An isoleucine on a β-strand lay at the heart of this site, offering the antibody both its backbone and its hydrophobic side chain. The target was a ferrous iron transporter FeoA-like domain-containing protein from Cyclobacteriaceae, and the binder was an Fv. All structures and binding effects described here came from computation, not measurement.

Target sequence: MTAARLNNNTVHEIASITNSNLLVRMMEMGVLPGKKISLLKKAPFNGPMAFIIDGNILALRIEEADLIHLKAE

Starting Fv: VH: EVQLLESGGGLVQPGGSLRLSCAASGFTFSDHVMAWVRQAPGKGLEWVSRIYLNDDNTHYADSVKGRFTISRDNSKNTLYLQMNSLRAEDTAVYYCAGPADLSDFDSLELISGALAHWGQGTLVTVSS VL: DIQMTQSPSSLSASVGDRVTITCRASQSIGNQLAWYQQKPGKAPKLLIYKASTLHTGVPSRFSGSGSGTEFSLTISGLQPDDFATYYCQQDSGTTVTFGQGTKVEIK

The two are predicted to dock like this:
Amino acid sequence: MTAARLNNNTVHEIASITNSNLLVRMMEMGVLPGKKISLLKKAPFNGPMAFIIDGNILALRIEEADLIHLKAE
Amino acid sequence: EVQLLESGGGLVQPGGSLRLSCAASGFTFSDHVMAWVRQAPGKGLEWVSRIYLNDDNTHYADSVKGRFTISRDNSKNTLYLQMNSLRAEDTAVYYCAGPADLSDFDSLELISGALAHWGQGTLVTVSS
Amino acid sequence: DIQMTQSPSSLSASVGDRVTITCRASQSIGNQLAWYQQKPGKAPKLLIYKASTLHTGVPSRFSGSGSGTEFSLTISGLQPDDFATYYCQQDSGTTVTFGQGTKVEIK
């Protein structure tokens, strides 16, 4: 399951991030394995999603959020 | 127009309790992260607590952890601070504060938590 | 917690002066820094967020710079309305920390 599929405010843990040209930028913004993540807000019309990652609020497009894989549970 | 109005301050003895309220209007309260910030007389600003969109996602300053509880009632557009086991050093003006609307963010961007909206403050005095 | 150290703690200046206030973080906070102005008996007013972005309605004589651990607030052409106390604030991670404040007084 990826962060792009979140539809409520439940806290999850980041398992891995798909290797892409965005990986370094995402890691610099705190997107790291082991970090807690939750959905804060979802903009309408497939707009950006806002996530809380270890206290920081990060805006991602759906395709960017789809790079973030969550631990199973 | 955004308005934040604090209430519930007053004089209380050490070890006592108070509950502060903040009535919010002029924005969609349920979509906003909220905070309490305090200022002791003649001193600087001290962040107290932050609450995201519900009571399950909160953070506290070490100085109040275990004694204070932030909460919200989104149906009443109201933020709360329950203060227990009060000490003299908790004497301060308590401000309700919130950031700007989240709707103006771009992709791959950290959204600022800077506090754009502030109430007038309510004075809490802890004295025997 | 991330410690925020402001300098100077106070300064005296004249109308028209250029003043600079600095703020240092104990660890990198990227651009997650804000500046506030506060006058006696009033709530703080947001001036700058994301280190260098002016908040709506703030005069252009205010500017912010810096990233990582070192930040500055500059007032170019100080006005009578600018005599106040200024605070920096970090908002990186789960906690929030203010600097101890800088009082700008008329000389």

HC and LC mark the antibody's heavy and light chains, each numbered sequentially; residues without either label belong to the target. At the start, CDR-H3 ran alongside the strand, pairing backbones with that isoleucine, Ile57, and with Ala59. CDR-H2 covered Leu40 and Ile52, while CDR-L3 reached Asn56.

## Mutant 1: HC L108F, E109Q and G113Q

Together, HC L108F, E109Q and G113Q were expected to enhance affinity greatly over the start. HC Phe108 kept the leucine's contacts with Arg25, Leu60 and Glu64 and, in this model, exchanged Leu22 for Met26. HC Gln109 preserved the backbone pairing with Ala59. Where glycine had made no lasting contact, HC Gln113 lay against Ile57 and hydrogen-bonded to the Gly55 backbone. Nearby, HC Leu102 gained a backbone hydrogen bond to Lys41, and HC Ser107 lost its bond to Glu64.

Fuller coverage of the target's helix and strand plausibly helped, though no single mutation could be credited. All three were carried forward in the running best.

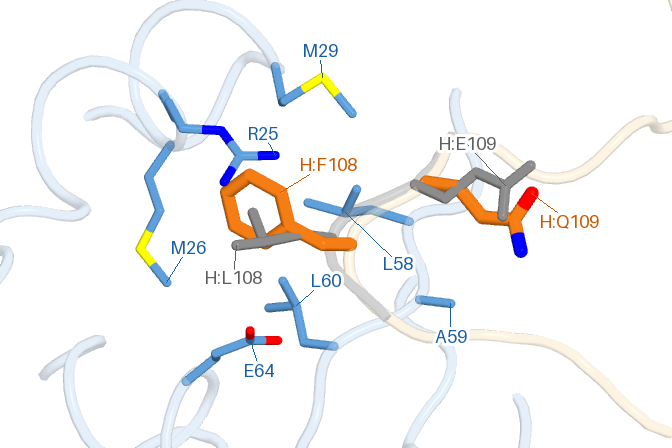
HC L108F and E109Q beside Arg25, Met26, Ala59 and Leu60, with old side chains gray, new ones orange and target residues blue. Here and below, any dashes link polar atoms that lie close in one sampled model; the text goes by what most predictions agree on, which may be fewer bonds.

## Mutant 2: HC N54D

Predicted affinity was essentially unchanged by HC N54D in CDR-H2. The asparagine had only grazed Asn9, whereas the aspartate hydrogen-bonded to it. Elsewhere, HC Asp31 gained a salt bridge to Lys41 as HC Leu102 lost its bond to that lysine. A new polar bond may do little more than repay the cost of shedding water. The running best stood.

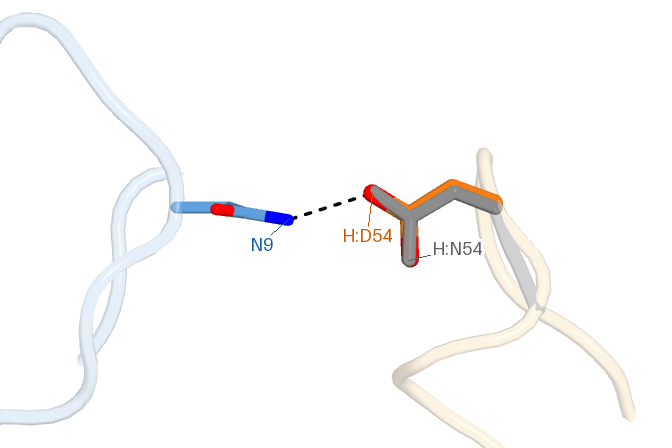
HC N54D near Asn9, with the old binder laid onto the new pose.

## Mutant 3: HC N57Y and Q109V

The pair HC N57Y and Q109V was predicted to be damaging. In CDR-H2, the tyrosine turned glancing contacts with Val11 and Ile52 into packing and bonded to the Asp54 backbone. HC Val109 held the same backbone pairing with Ala59 as the glutamine. These contacts did not explain the loss, and neither mutation was kept.

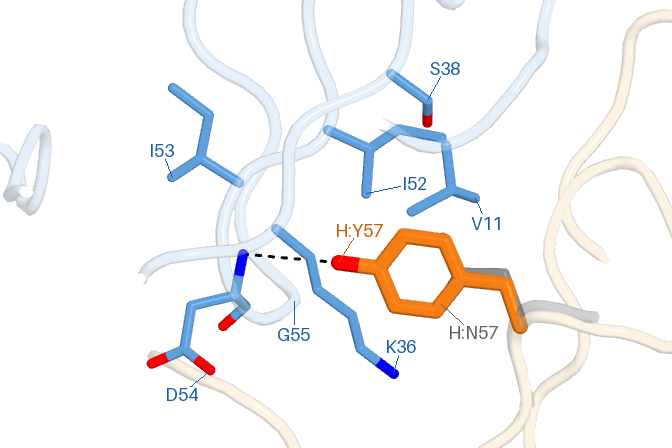
HC N57Y among Val11, Ser38, Ile52 and Asp54.

## Mutant 4: HC D104Y

Predicted affinity increased with HC D104Y. Neither side chain at this CDR-H3 position made steady contact with the target, but HC Tyr52 regained its packing against Leu40 and Ile57, and LC Gln32 formed a hydrogen bond to Asn56. The benefit was presumably indirect, perhaps through loop shape or the removal of a charge. This mutant became the running best.

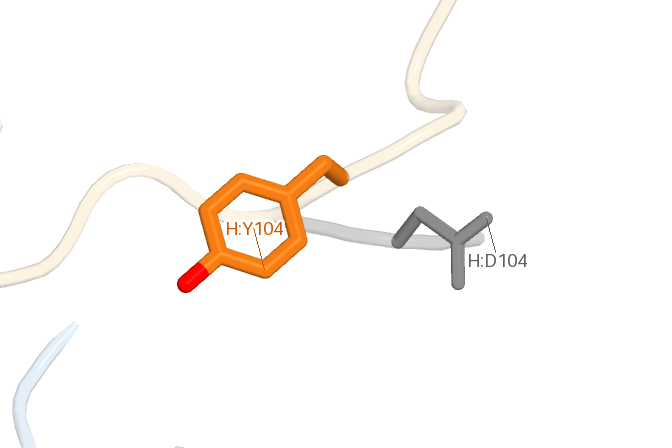
HC D104Y, with no target residue close enough to be drawn.

## Mutant 5: HC S107L

HC S107L was expected to reduce affinity sharply. The serine had rested against Arg61 and hydrogen-bonded to it. Leucine touched Pro48, Ala59 and Arg61 but could not make that bond, and neighboring HC Phe105 came away from Ala50. This part of CDR-H3 seemed to suit a small polar residue, with extra bulk disturbing the adjacent packing. The serine stayed.

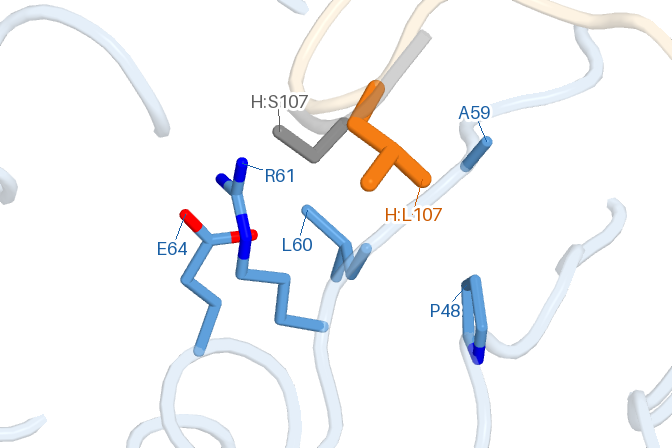
HC S107L with Pro48, Ala59, Arg61 and Glu64.

## Mutant 6: HC I111V

With HC I111V, predicted affinity decreased. Valine retained both the backbone pairing and the side-chain contact with Ile57, but no longer reached Ala59. The isoleucine's extra carbon probably filled useful space over the strand, and the running best retained it.

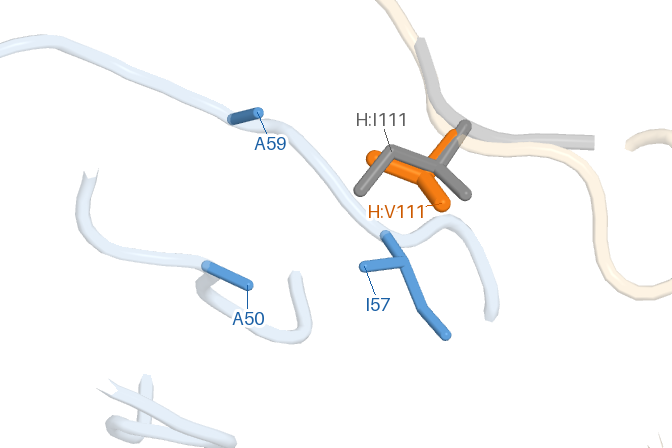
HC I111V beside Ala50, Ile57 and Ala59.

## Mutant 7: HC V33A and Y52F, LC T94L

Combining HC V33A and Y52F with LC T94L was predicted to be severely damaging. Lacking the tyrosine hydroxyl, HC Phe52 lost the hydrogen bond to the Gly55 backbone; it also left Leu40, while remaining on Ile52 and Ile57. HC Ala33 gave up a faint contact with Ile57, and LC Leu94 leaned on Asp54 as the threonine had. The hydroxyl was the clearest suspect, but its removal was never tested alone. The set was discarded.

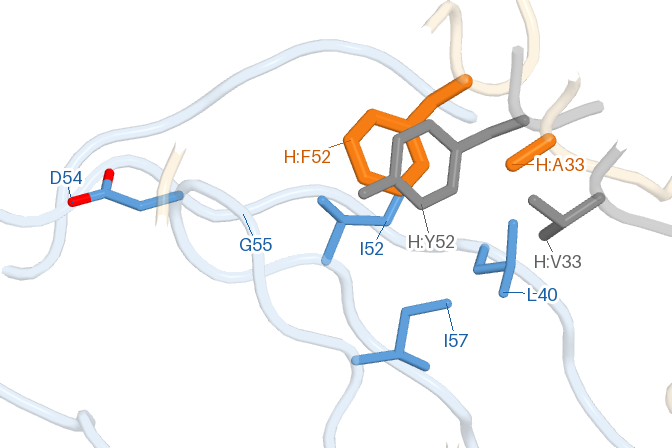
HC Y52F and V33A with Leu40, Ile52, Gly55 and Ile57.

## Mutant 8: HC F108L, LC G93Y

Predicted affinity decreased steeply for HC F108L with LC G93Y. In the running best, HC Phe108 spanned Leu22, Arg25, Met26, Met29, Leu60 and Glu64. Leucine lost Met26, Leu60 and Glu64, although it added a backbone hydrogen bond with Arg25. In CDR-L3, tyrosine forfeited the glycine's backbone bond to Asn56 and merely skimmed the surface. An underfilled pocket, a disturbed light-chain loop or both could have been responsible. Neither mutation was carried forward.

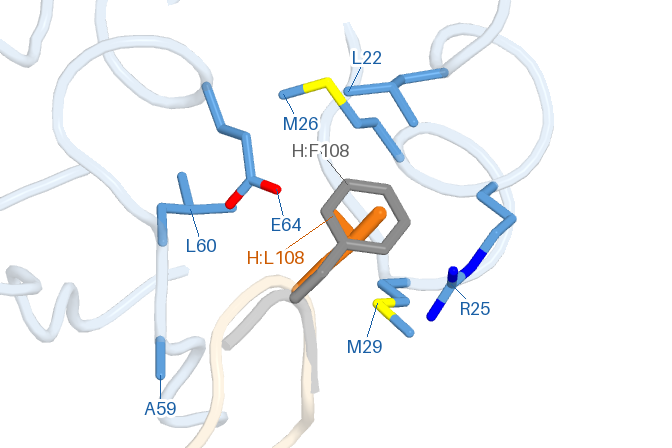
HC F108L among Leu22, Arg25, Met26, Met29, Leu60 and Glu64.

## Mutant 9: HC N54Q, LC S92F

HC N54Q and LC S92F were predicted to be tolerated, without clear gain. The glutamine brushed Asn9 as lightly as the asparagine had. LC Phe92 settled against Asn56, which the serine had scarcely reached, but LC Gln32 lost its hydrogen bond there. One contact may simply have replaced another, and the running best was unchanged.

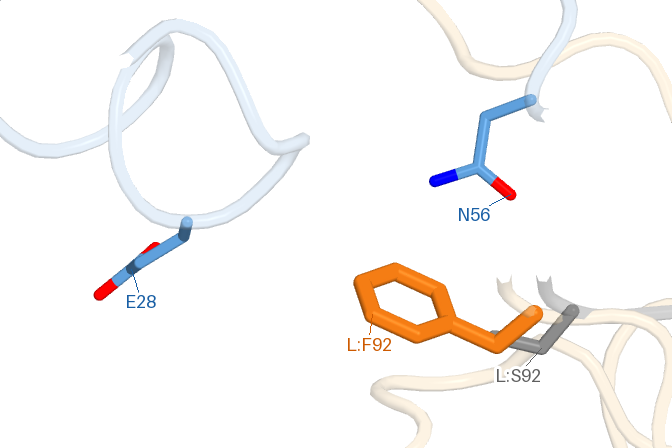
LC S92F with Glu28 and Asn56.

## Mutant 10: HC N54D and P99G

HC N54D together with P99G was predicted to be advantageous. HC Asp54 again bonded to Asn9. Neither proline nor glycine at HC position 99 engaged the target, yet further along CDR-H3, HC Leu102 now nestled against Leu40 and Ile57. Since HC N54D alone had been neutral, glycine may have let the loop seat better. That earlier test used a different background, however, and the glycine was never tried alone. Both mutations entered the running best.

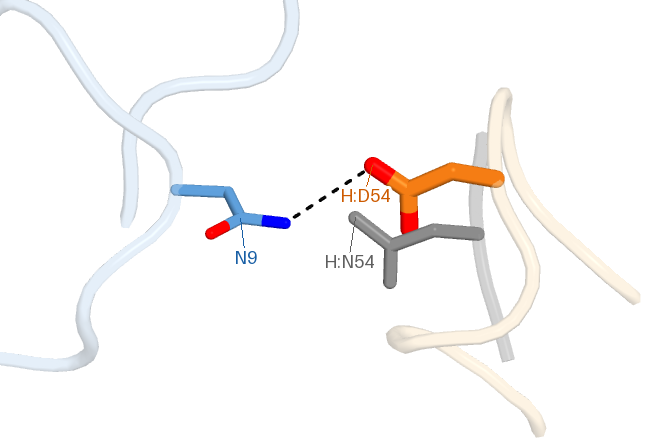
HC N54D beside Asn9.

## Mutant 11: HC D31E and L110W

A large decrease in predicted affinity followed HC D31E and L110W. In CDR-H1, glutamate maintained the salt bridge to Lys41. The tryptophan kept the leucine's contacts with Met29 and Leu58, extended to Asn56 and Ile57, and bonded to the Met29 backbone. The contacts gave no reason for the drop, though strain from fitting the indole or the longer acid was conceivable. Both were dropped.

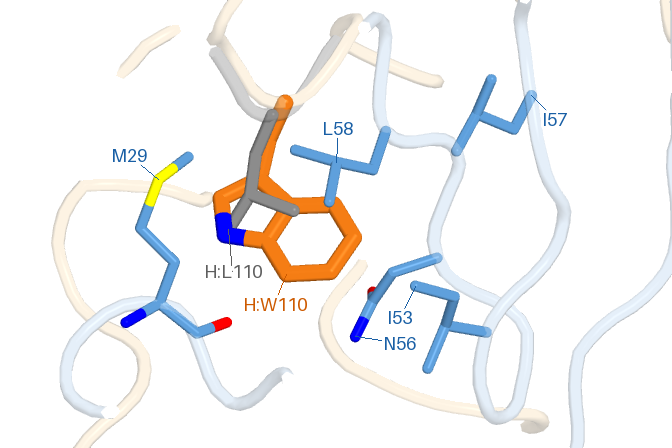
HC L110W with Met29, Asn56, Ile57 and Leu58.

## Mutant 12: HC D56S, LC H55Q and D91Y

HC D56S with LC H55Q and D91Y was expected to leave affinity about the same. Serine took over the aspartate's hydrogen bond to Asn9, suggesting that this contact did not require a charge. LC position 55 remained out of contact and LC position 91 still only grazed Asn56, while LC Gln32 lost its bond to that residue. The running best was not replaced.

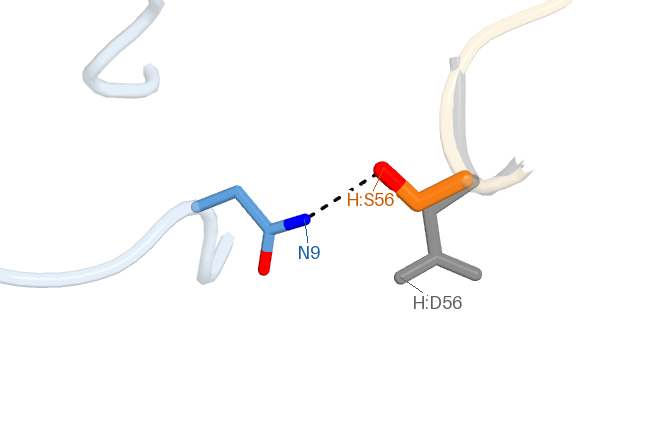
HC D56S next to Asn9.

## Mutant 13: HC L102P, S103T and F108L

The CDR-H3 mutations HC L102P, S103T and F108L were expected to reduce affinity substantially. Proline, which restricts the backbone and lacks an amide hydrogen, lost the leucine's contacts with Leu40, Lys41 and Ile57. HC Thr103 lost the serine's light touch on Lys41. HC Leu108 kept most of the ring's partners this time, trading Glu64 for Leu58, but HC Phe105 lifted from Met49 and Ala50. The loop appeared to loosen in several places, so blame could not be apportioned. None was retained.

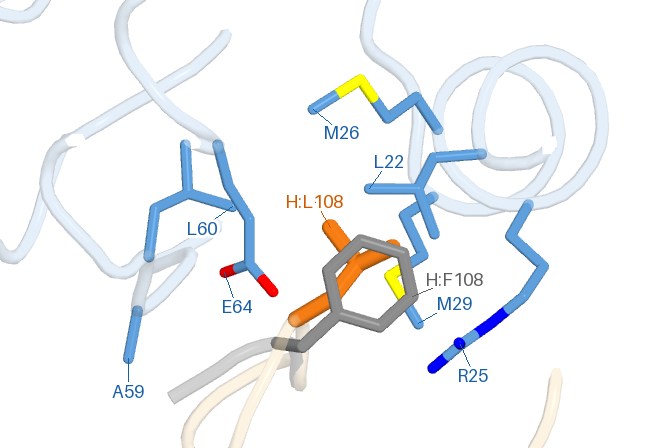
HC F108L with Leu22, Arg25, Met26, Met29 and Leu60.

## Mutant 14: HC A100L

HC A100L was predicted to be tolerated but no better. The alanine had just reached Ile57, whereas leucine found no steady partner, and HC Leu102 slipped off Leu40 and Ile57. That packing could apparently be lost at little cost, which cautioned against using it to explain mutant 10. The alanine stayed.

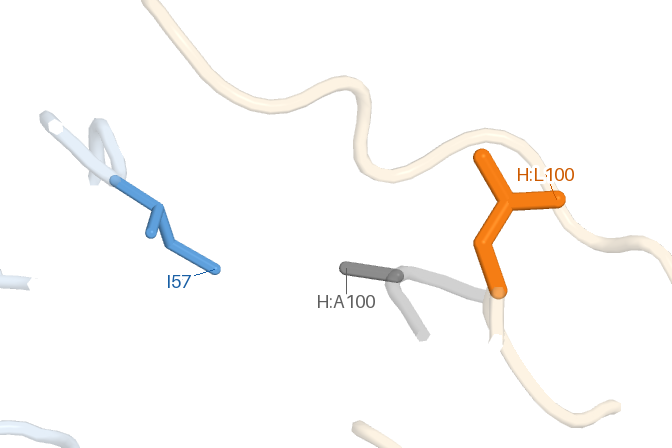
HC A100L near Ile57.

## Mutant 15: HC L53Y

On its own, HC L53Y was predicted to be highly damaging. The CDR-H2 leucine had fitted against Leu40 and Lys41, while tyrosine managed only a marginal contact with Leu40. A long, flat ring probably could not sit where the branched aliphatic side chain had, and the mutation was rejected.

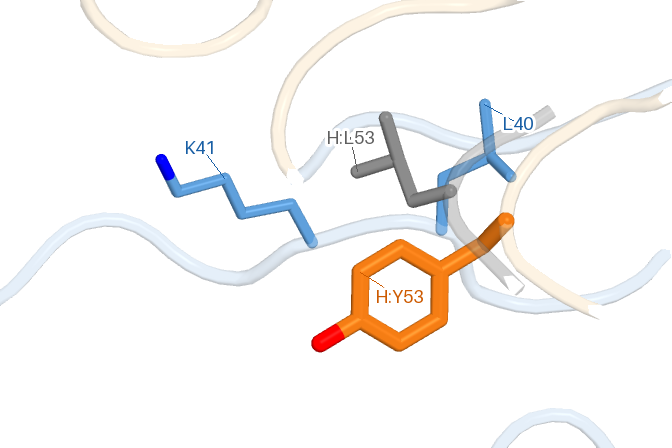
HC L53Y beside Leu40 and Lys41.

## The final design

Mutant 10 was the best overall, with predicted affinity far above that of the start. It carried HC N54D, P99G, D104Y, L108F, E109Q and G113Q, with the light chain unchanged.

Final Fv: VH: EVQLLESGGGLVQPGGSLRLSCAASGFTFSDHVMAWVRQAPGKGLEWVSRIYLDDDNTHYADSVKGRFTISRDNSKNTLYLQMNSLRAEDTAVYYCAGGADLSYFDSFQLISQALAHWGQGTLVTVSS VL: DIQMTQSPSSLSASVGDRVTITCRASQSIGNQLAWYQQKPGKAPKLLIYKASTLHTGVPSRFSGSGSGTEFSLTISGLQPDDFATYYCQQDSGTTVTFGQGTKVEIK

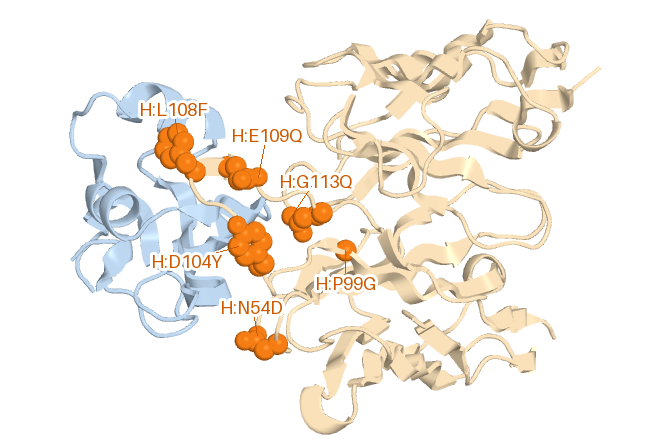
The final complex, with the target pale blue, the binder pale orange and side chains that differ from the start as orange spheres.

## What the target wanted

The predictions favored a CDR-H3 that paired its backbone with Ile57 and Ala59 through HC positions 108, 109 and 111, with well-fitted hydrophobic side chains around them. Single mutations supported isoleucine at HC 111 to reach Ala59, a small polar serine at HC 107 beside Arg61, and leucine at HC 53 against Leu40 and Lys41. Tyrosine at HC 104 was also favored, despite making no steady contact.

Combined mutations pointed, less certainly, to phenylalanine at HC 108 against the helix, tyrosine at HC 52 and glutamine at HC 113 bonding to Gly55, leucines at HC 102 and 110, and glycines at HC 99 and LC 93. Around Asn9, several polar side chains served about equally well.

The changes to avoid were extra bulk at HC 53 or 107, a shorter side chain at HC 111 and, more tentatively, proline at HC 102. Larger side chains often added contacts without increasing predicted affinity, so the models seemed to reward fit more than size.